The target is UPF0225 protein CV_3559 from Chromobacterium violaceum.

Target sequence: MKSKKQARAACPCGGGELAACCGRYLGPDASPAPTAQALMRSRYSAYALGLEDYLLATWHPSTRPEALHLDEDAGVVKWIGLEVKRCEAGSERDAEGVVEFVARCKVGGKAERMHETSRFLREDGRWYYVSGLVA

Starting binder sequence: MSTFKDFAFRLLSKRKKGKKVDKDELNVEEYGLTPNEAFKEGLKFLRKQVKKGKLDQESAVEFAKEAAKILQMDALYVIRKIKKVVKRVLR

Predicted structure:
């Protein structure tokens, strides 16, 4: 029914079709992201798609906000691009990972650039976002 | 005043009477606040500035970026959270 539109939708992260990219990780029964970079890309996609439960579930408890309350009116902030700059560790066998990226959005129609180096931890076989250093 | 740095300096100065707050080392946890709590206070401040007609979109965005930097919070989260404030400024 809606499979053709969903299957062919572009992944917000820029990695191809959503279903074959971040969509592998975003559903309630999906496999966990296998690397820190995969998690980072999927969280970017989750912000773009408003998937609050995914964001909370992949946030390390030590830094997780109590609730997100992401606004349904997405017309003010639109995510328009993501570029991963560098990864340190964060493979399927690592306990820690670092991903440096640039995300671009429009806020009220004006382009903005966010540059962050994010820390991730792998606990009980799952990657979690911990914190970010913004440039 | 419209920067998060200035806001945070004043916020922390109120909490640590008699001790000088270092404007270049604004560690909110040393003053009994989590980053999330400090950010929530920043959002309350921005909403008051909008009601007073003292905030524009550029200032709100820069406030958010600075908050993410100082608090080491997820920049994507922080910029998304100010959208209600920006929406009101645009109207």
């Amino acid at each position: 029914m809606k499979s053709k539109k969903q299957a062919r939708a572009a992944c917000p992260c820029g990695g191809g079709e959503l279903a074959a990219c971040c969509g592998r990780y975003l559903g309630p029964d999906a496999s966990p992201a296998p690397t820190a970079q995969a998690l980072m890309r999927s969280r970017y996609s989750a912000y773009a798609l408003g998937l609050e439960d995914y964001l909370l579930a992949t946030w390390h408890p030590s830094t997780r906000p109590e609730a997100l309350h992401l606004d349904e009116d997405a017309g003010v902030v639109k995510w328009i691009g993501l570029e991963v700059k560098r990864c340190e560790a964060g493979s399927e066998r690592d306990a820690e990972g670092v991903v440096e990226f640039v995300a671009r959005c429009k806020v009220g129609g004006k382009a903005e650039r966010m540059h962050e180096t994010s820390r991730f931890l792998r606990e009980d076989g799952r990657w979690y976002y911990v914190s970010g250093l913004v440039a | 005043m419209s920067t998060f740095k200035d806001f945070a300096f004043r916020l922390l100065s109120k909490r640590k009477k008699g001790k000088k707050v270092d404007k270049d080392e604004l560690n909110v946890e040393e003053y009994g606040l989590t980053p999330n709590e400090a950010f929530k206070e920043g959002l309350k401040f921005l909403r008051k500035q909008v009601k007073k007609g003292k905030l524009d979109q550029e200032s709100a965005v820069e406030f958010a970026k600075e908050a993410a930097k100082i608090l080491q919070m997820d920049a994507l989260y922080v910029i998304r959270k100010i959208k209600k404030v920006v929406k009101r400024v645009l109207r």

Every structure and every effect on binding here is computed rather than measured, reflecting how a structure prediction model judges the interface.

## Variant 1: A75S, I79L

What happens when the binder's fourth helix takes two modest mutations, A75S and I79L?

Result: The pair is predicted to boost binding and gives us the working design. S75 keeps alanine's backbone hydrogen bond to target E116, adds one from its hydroxyl, and rests against target M114. L79 still touches target V107 but trades W79 for M114. Either the extra hydrogen bond or the reshaped hydrophobic fit could be responsible.

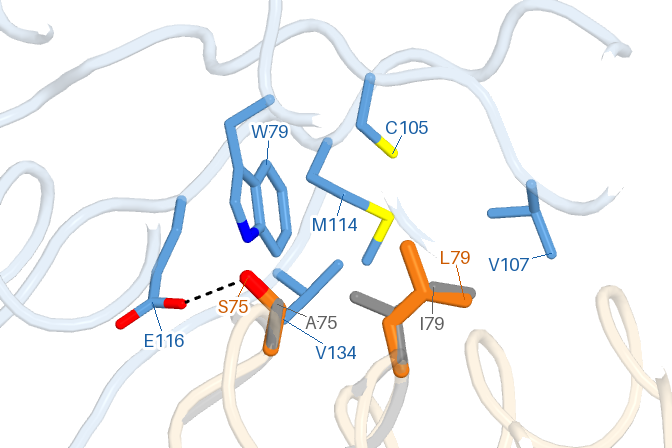
A75S and I79L near target W79, V107, M114 and E116, with old side chains gray, new ones orange and target residues blue. In every panel, a dashed line is a polar contact in that particular model; the text follows the consensus of the predictions, so the two can differ.

## Variant 2: L76M, K84R

How does the same helix respond to the conservative pair L76M and K84R?

Result: Predicted binding diminishes sharply, so the working design stands. Binder L76 had nestled among target Y44, Y47 and W79, while K84 formed a salt bridge with target E72. The variant cannot be placed reliably on the target, so its contacts offer no explanation.

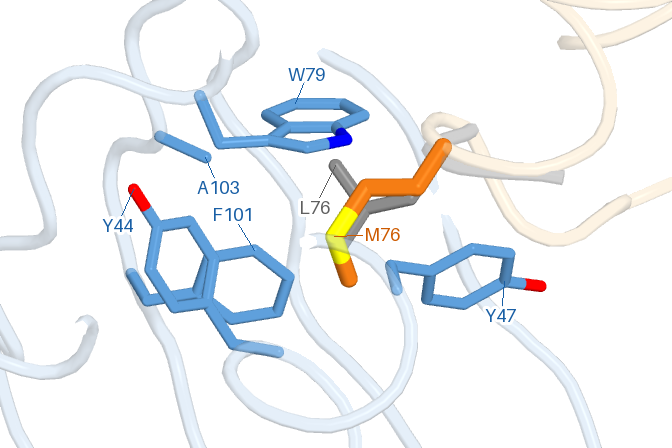
L76M beside target Y44, Y47, W79, F101 and A103.

## Variant 3: Y77M, L79M

What if methionine replaces both a ring and a branched side chain in helix 4, through Y77M and L79M?

Result: This is predicted to diminish binding greatly, and neither mutation is kept. Binder Y77 had lain against target Y47, W59, P65 and L68, and L79 against target V107 and M114. No dependable arrangement emerges for the variant. A flexible chain may be a poor substitute for tyrosine's broad ring, though L79M could share the blame.

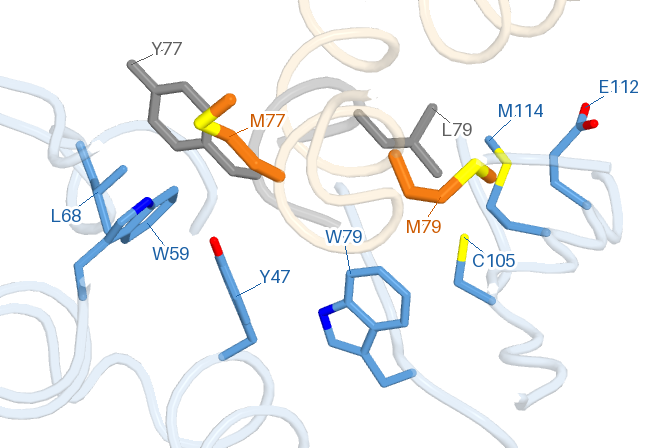
Y77M and L79M with target Y47, W59, L68, W79 and M114.

## Variant 4: K65V, A68T

What do K65V and A68T do in the binder's third helix?

Result: They are predicted to diminish binding severely and are set aside. K65 had paired with target E112 and lain along M114, while A68 only grazed target G132 and V134. The new complex is too uncertain to read. Valine cannot form a salt bridge, and both replacements branch near the backbone, which helices tend to disfavor, but these are only possible causes.

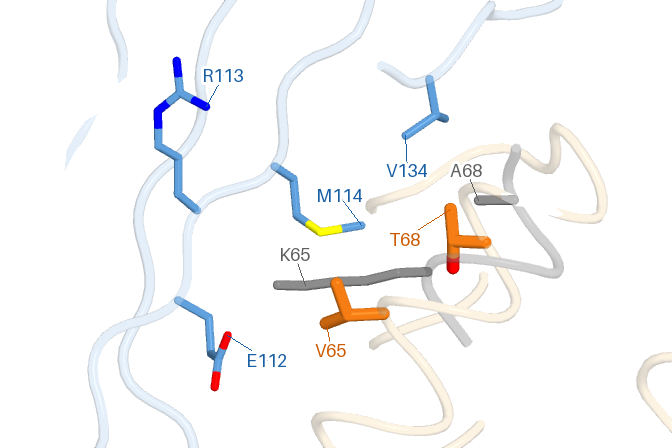
K65V and A68T near target E112, R113, M114 and V134.

## Variant 5: V28I, Q57L

Suppose we combine V28I in a binder loop with Q57L in helix 3. What follows?

Result: Predicted binding hardly moves, and the working design stays. Position 28 makes no lasting target contact either way. L57 gives up glutamine's hydrogen bond to the backbone of target V107 and merely brushes V107 and G108. New contacts elsewhere, including binder E58 against target K110, may compensate.

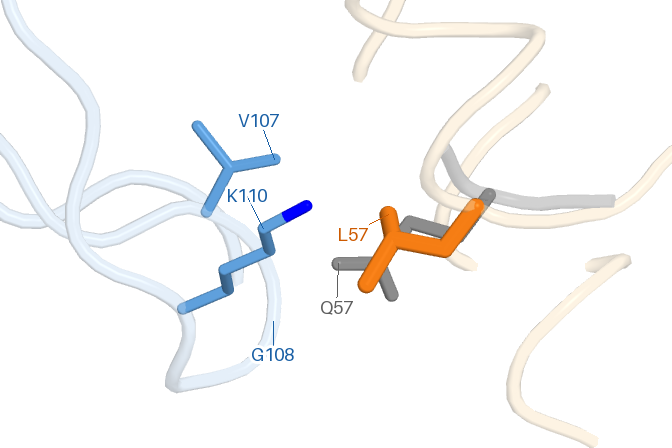
Q57L beside target V107, G108 and K110.

## Variant 6: L76M, K83M

What should we expect when L76M returns, this time with K83M further along helix 4?

Result: The combination is predicted to boost binding greatly and becomes the working design. M76 meets target Y44, Y47 and W79, just as leucine did. Binder position 83 shifts from target D73 and V76 to a cluster of valines, V76, V77 and V107, and binder L79 moves from V107 toward V77.

An uncharged methionine plausibly suits that hydrophobic patch better than lysine does. Still, K83M is not tested alone, and the contrast with variant 2 warns against judging L76M apart from its partner.

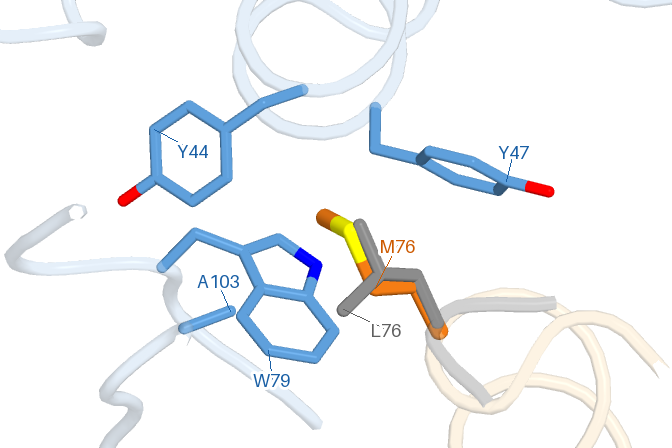
L76M among target Y44, Y47, W79 and A103.

## Variant 7: K69W, Y77W, K87Y

How do large aromatics fare, with K69W in helix 3 and Y77W and K87Y in helix 4?

Result: Binding is predicted to diminish steeply, so all three are dropped. The binder shifts, and W77 only skims target Y47 and L68, where tyrosine was well seated. W69 leaves the edge of target V134 to hydrogen bond with the H115 backbone, while Y87 leaves target V76 for K110 and E112. Binder N36 and Q57 lose their hydrogen bonds to the target backbone. Tryptophan may be too bulky at 77, although any of the three could drive the shift.

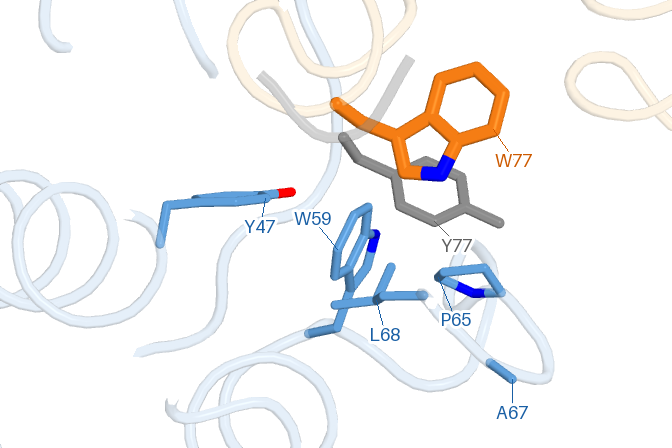
Y77W with target Y47, W59, P65 and L68.

## Variant 8: R47K, R80T

What comes of replacing two binder arginines, by R47K in helix 2 and R80T in helix 4?

Result: No real change in binding is predicted, and the pair is not adopted. Binder position 47 has no steady hold on the target before or after. R80 had touched target L70, A74 and V77, whereas threonine meets L70 and D73. A long, positive side chain therefore seems dispensable here.

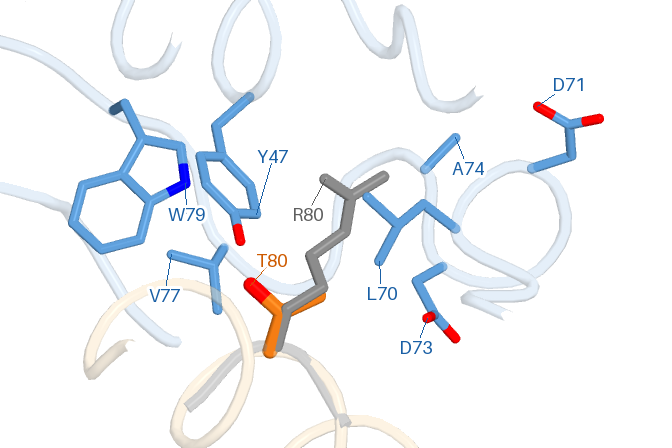
R80T near target L70, D73, A74 and V77.

## Variant 9: K65E, R80F

What about reversing a charge in helix 3 with K65E while adding a ring to helix 4 with R80F?

Result: Modelled binding stays level, leaving the working design in place. E65 leans on target M114 as lysine did, and F80 keeps target L70 while exchanging A74 and V77 for H69. At binder position 65, reaching M114 may matter more than carrying a positive charge.

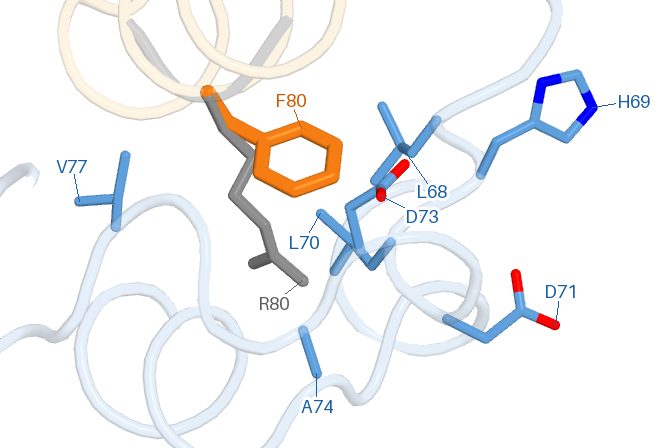
R80F beside target H69, L70, A74 and V77.

## Variant 10: E25K, R80T, K84R

Where does the loop mutation E25K lead when joined by R80T and K84R in helix 4?

Result: Binding is expected to remain about the same, and the set is not kept. Position 25 forms no stable target contact with either charge, and T80 retains only target L70. R84 preserves lysine's salt bridge to target D71, moves its hydrogen bond from the H69 backbone to that of D73, and reaches V76. This looks like an even exchange.

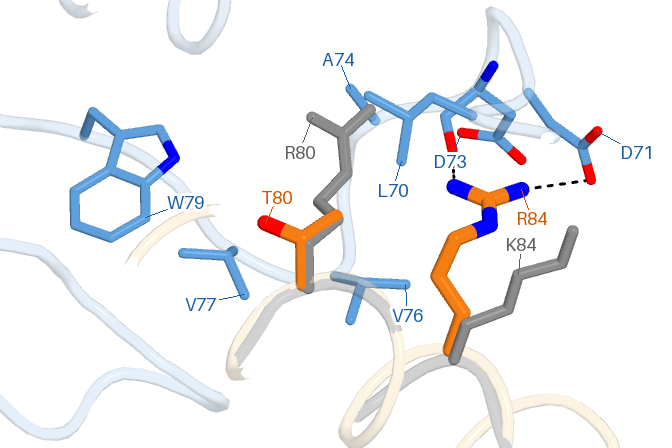
R80T and K84R with target L70, D71, D73 and V76.

## Variant 11: K81Q, M83L

How does helix 4 take the removal of a charge by K81Q, together with the hydrophobic swap M83L?

Result: The prediction is essentially unchanged, as is the working design. Q81 loses lysine's hydrogen bond to the backbone of target L68 and barely reaches that residue. L83 holds target V76 and V107 but not V77. Leucine's showing suggests that position 83 needs hydrophobic character more than methionine specifically.

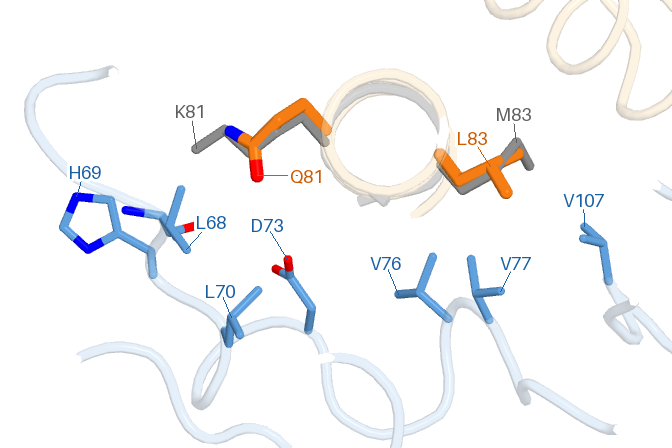
K81Q and M83L near target L68, V76, V77 and V107.

## Variant 12: R10E, K84R

What if K84R is paired with R10E, a charge reversal in helix 1?

Result: Predicted binding holds steady, and this variant is passed over. Neither residue at position 10 engages the target consistently. R84 keeps the hydrogen bond to the backbone of target H69 and forms salt bridges with E72 and D73 in place of D71. This acidic stretch apparently offers several comparable partners.

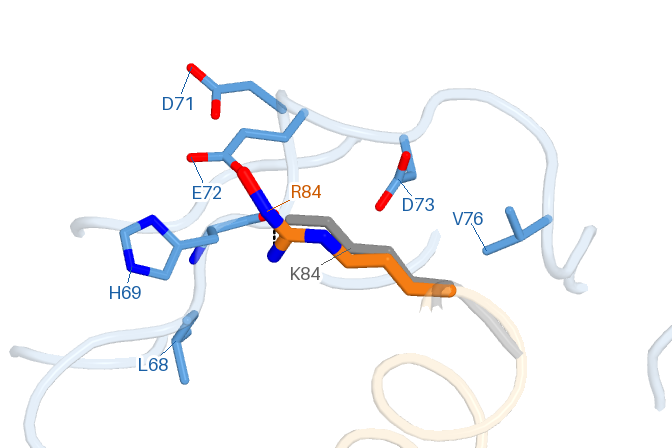
K84R beside target H69, D71, E72 and D73.

## Variant 13: R80T, K81Q, K84R

What happens when three familiar helix 4 mutations, R80T, K81Q and K84R, arrive together?

Result: They are predicted to boost binding slightly, and all enter the working design. T80 has only glancing contact with target L70, V77 and W79, where arginine pressed on L70, A74 and V77. Q81 this time preserves the hydrogen bond to the backbone of target L68, and R84 again trades target D71 for E72 and D73. Each mutation has already appeared in a neutral variant, so the small gain may depend on the combination.

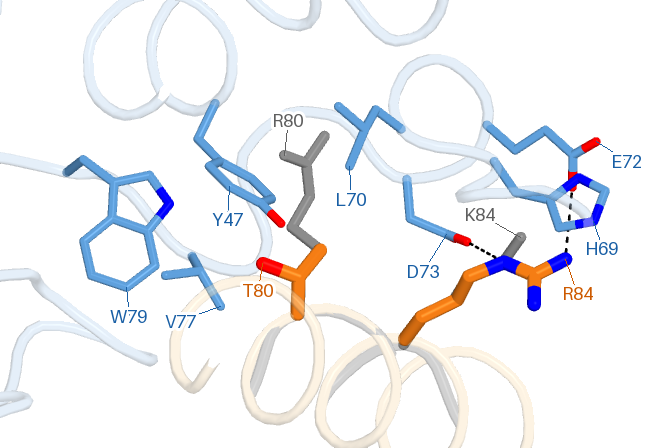
R80T and K84R with target H69, L70, E72, D73 and V77.

## Variant 14: Q57Y, E58W

How do neighboring aromatics in helix 3, Q57Y and E58W, affect the interface?

Result: They leave computed binding much as it was and are not retained. Y57 rests on target G108, giving up glutamine's hydrogen bond and packing with V107. W58 replaces a salt bridge to target K110 with packing against K110 and E112. The added surface contact may roughly repay the lost polar bonds.

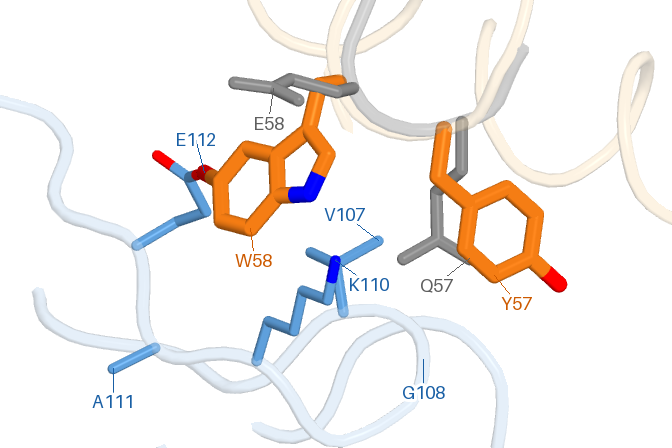
Q57Y and E58W near target V107, G108, K110 and E112.

## Variant 15: N36Q, K65V, D74W

What follows from N36Q in helix 2, K65V in helix 3 and D74W in the loop before helix 4?

Result: The trio is predicted to diminish binding heavily and is discarded. Binder D74 had formed a salt bridge with target R43, hydrogen bonded to Y47 and Y129, and touched W59. With the binder now displaced, W74 lies instead by target E112, R113 and M114. Q36 loses the hydrogen bonds to the backbone of target T63 and R64, and V65 scarcely reaches target E112, lysine's former salt bridge partner. Losing the aspartate network is a likely cause, though K65V also appears in variant 4.

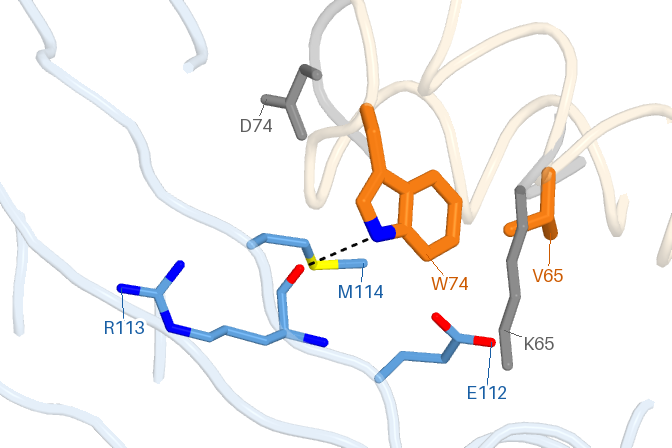
D74W and K65V near target E112, R113 and M114, with the old binder laid onto the new pose.

## Variant 16: T80S, K87M

What do we get by trimming one helix 4 side chain with T80S and neutralizing another with K87M?

Result: Little difference in binding is predicted, so the working design carries on. Like threonine, S80 only brushes target L70. M87 sits against target V76 as lysine did, suggesting that this contact does not rely on charge.

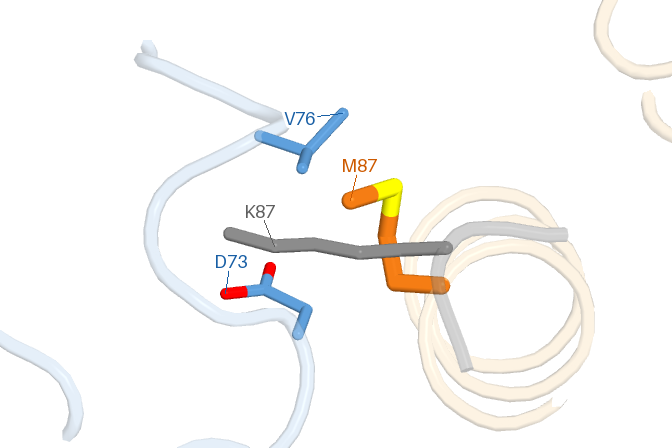
K87M beside target D73 and V76.

## Variant 17: D74L, T80M

How does the binder fare with D74L, close to aspartate in shape, and the longer side chain of T80M?

Result: Predicted binding diminishes drastically, and both are rejected. The variant has no trustworthy placement on the target. T80 had made only light contact, and its position has accepted varied side chains, so suspicion falls on D74L. Leucine cannot reproduce the salt bridge to target R43 or the side-chain hydrogen bond to Y47.

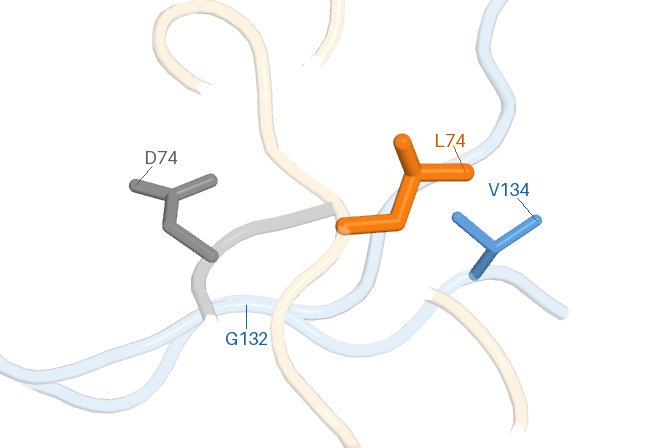
D74L near target G132 and V134, with the old binder laid onto the new pose.

## Variant 18: K48R, D56N, Q57L

What is the effect of K48R in helix 2, D56N in the following loop and Q57L in helix 3?

Result: Binding comes out about equal in the prediction, and none is carried forward. Binder positions 48 and 56 have no persistent target contact in either form. L57 stays against target V107 without glutamine's hydrogen bond, which again appears expendable.

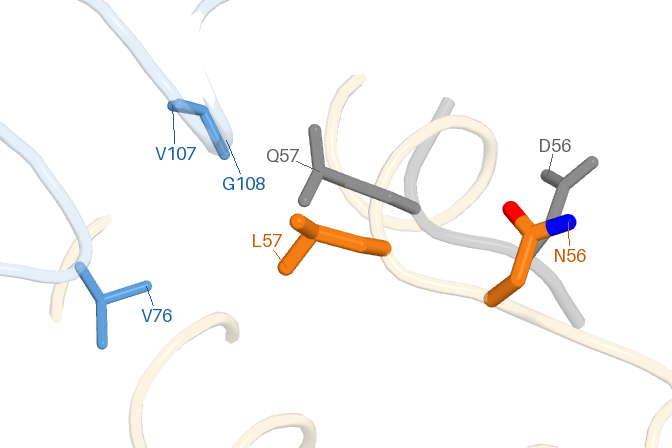
D56N and Q57L near target V76, V107 and G108.

## Variant 19: E58Q, M76I

What happens if E58Q removes a charge from helix 3 while M76I adds a branch in helix 4?

Result: The pair is predicted to neither boost nor diminish binding appreciably, and the working design stands. Q58 turns the salt bridge with target K110 into a hydrogen bond. I76 keeps target Y47, W79 and A103 but loses Y44, so this pocket seems to accept several aliphatic shapes.

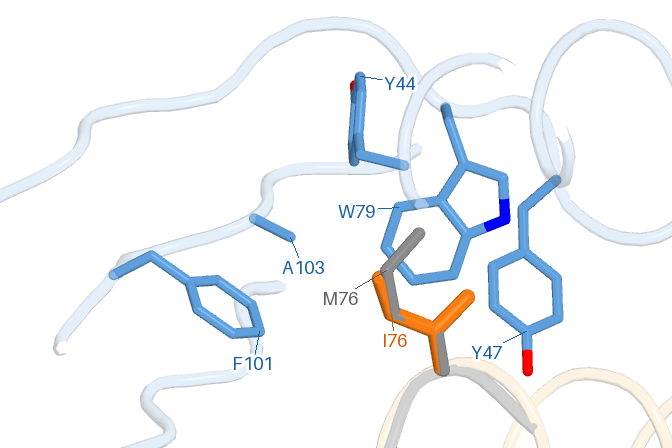
M76I among target Y44, Y47, W79 and A103.

## The design and its target

The best design overall is variant 13, which carries A75S, L76M, I79L, R80T, K81Q, K83M and K84R. Together these are predicted to boost binding greatly over the start.

Final binder sequence: MSTFKDFAFRLLSKRKKGKKVDKDELNVEEYGLTPNEAFKEGLKFLRKQVKKGKLDQESAVEFAKEAAKILQMDSMYVLTQIMRVVKRVLR

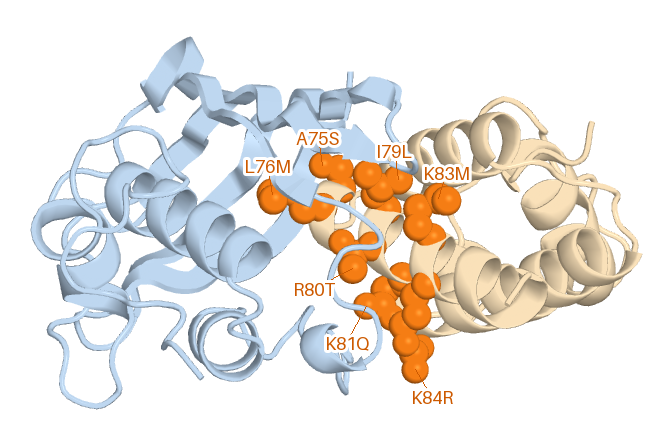
The whole final complex, with the target pale blue, the binder pale orange and side chains that differ from the start as orange spheres.

What does this target want from a binder? The predictions favor an interface built on helix 4 and the loop before it, although each preference is inferred from mutations made in groups. They favor aspartate at binder position 74, facing target R43, Y47 and Y129, and tyrosine at 77, against target Y47, W59, P65 and L68. Serine at 75 supplies a hydrogen bond to target E116, alongside leucine at 79 against target V77, W79 and M114.

Hydrophobic side chains such as methionine suit binder position 76, in the target's aromatic pocket, and position 83, on its valine patch. A positive residue at 84 complements the acidic stretch from target D71 to D73. Binder positions 57, 58 and 80 are permissive, and mutations away from the interface bring no evident gain.

The predictions argue against hydrophobic replacements for binder D74, methionine or tryptophan at 77, and valine at 65, where a longer side chain reaches target M114. They also caution against assuming that conservative mutations are safe: L76M and K84R are predicted to diminish binding sharply in one setting, yet both belong to the best design.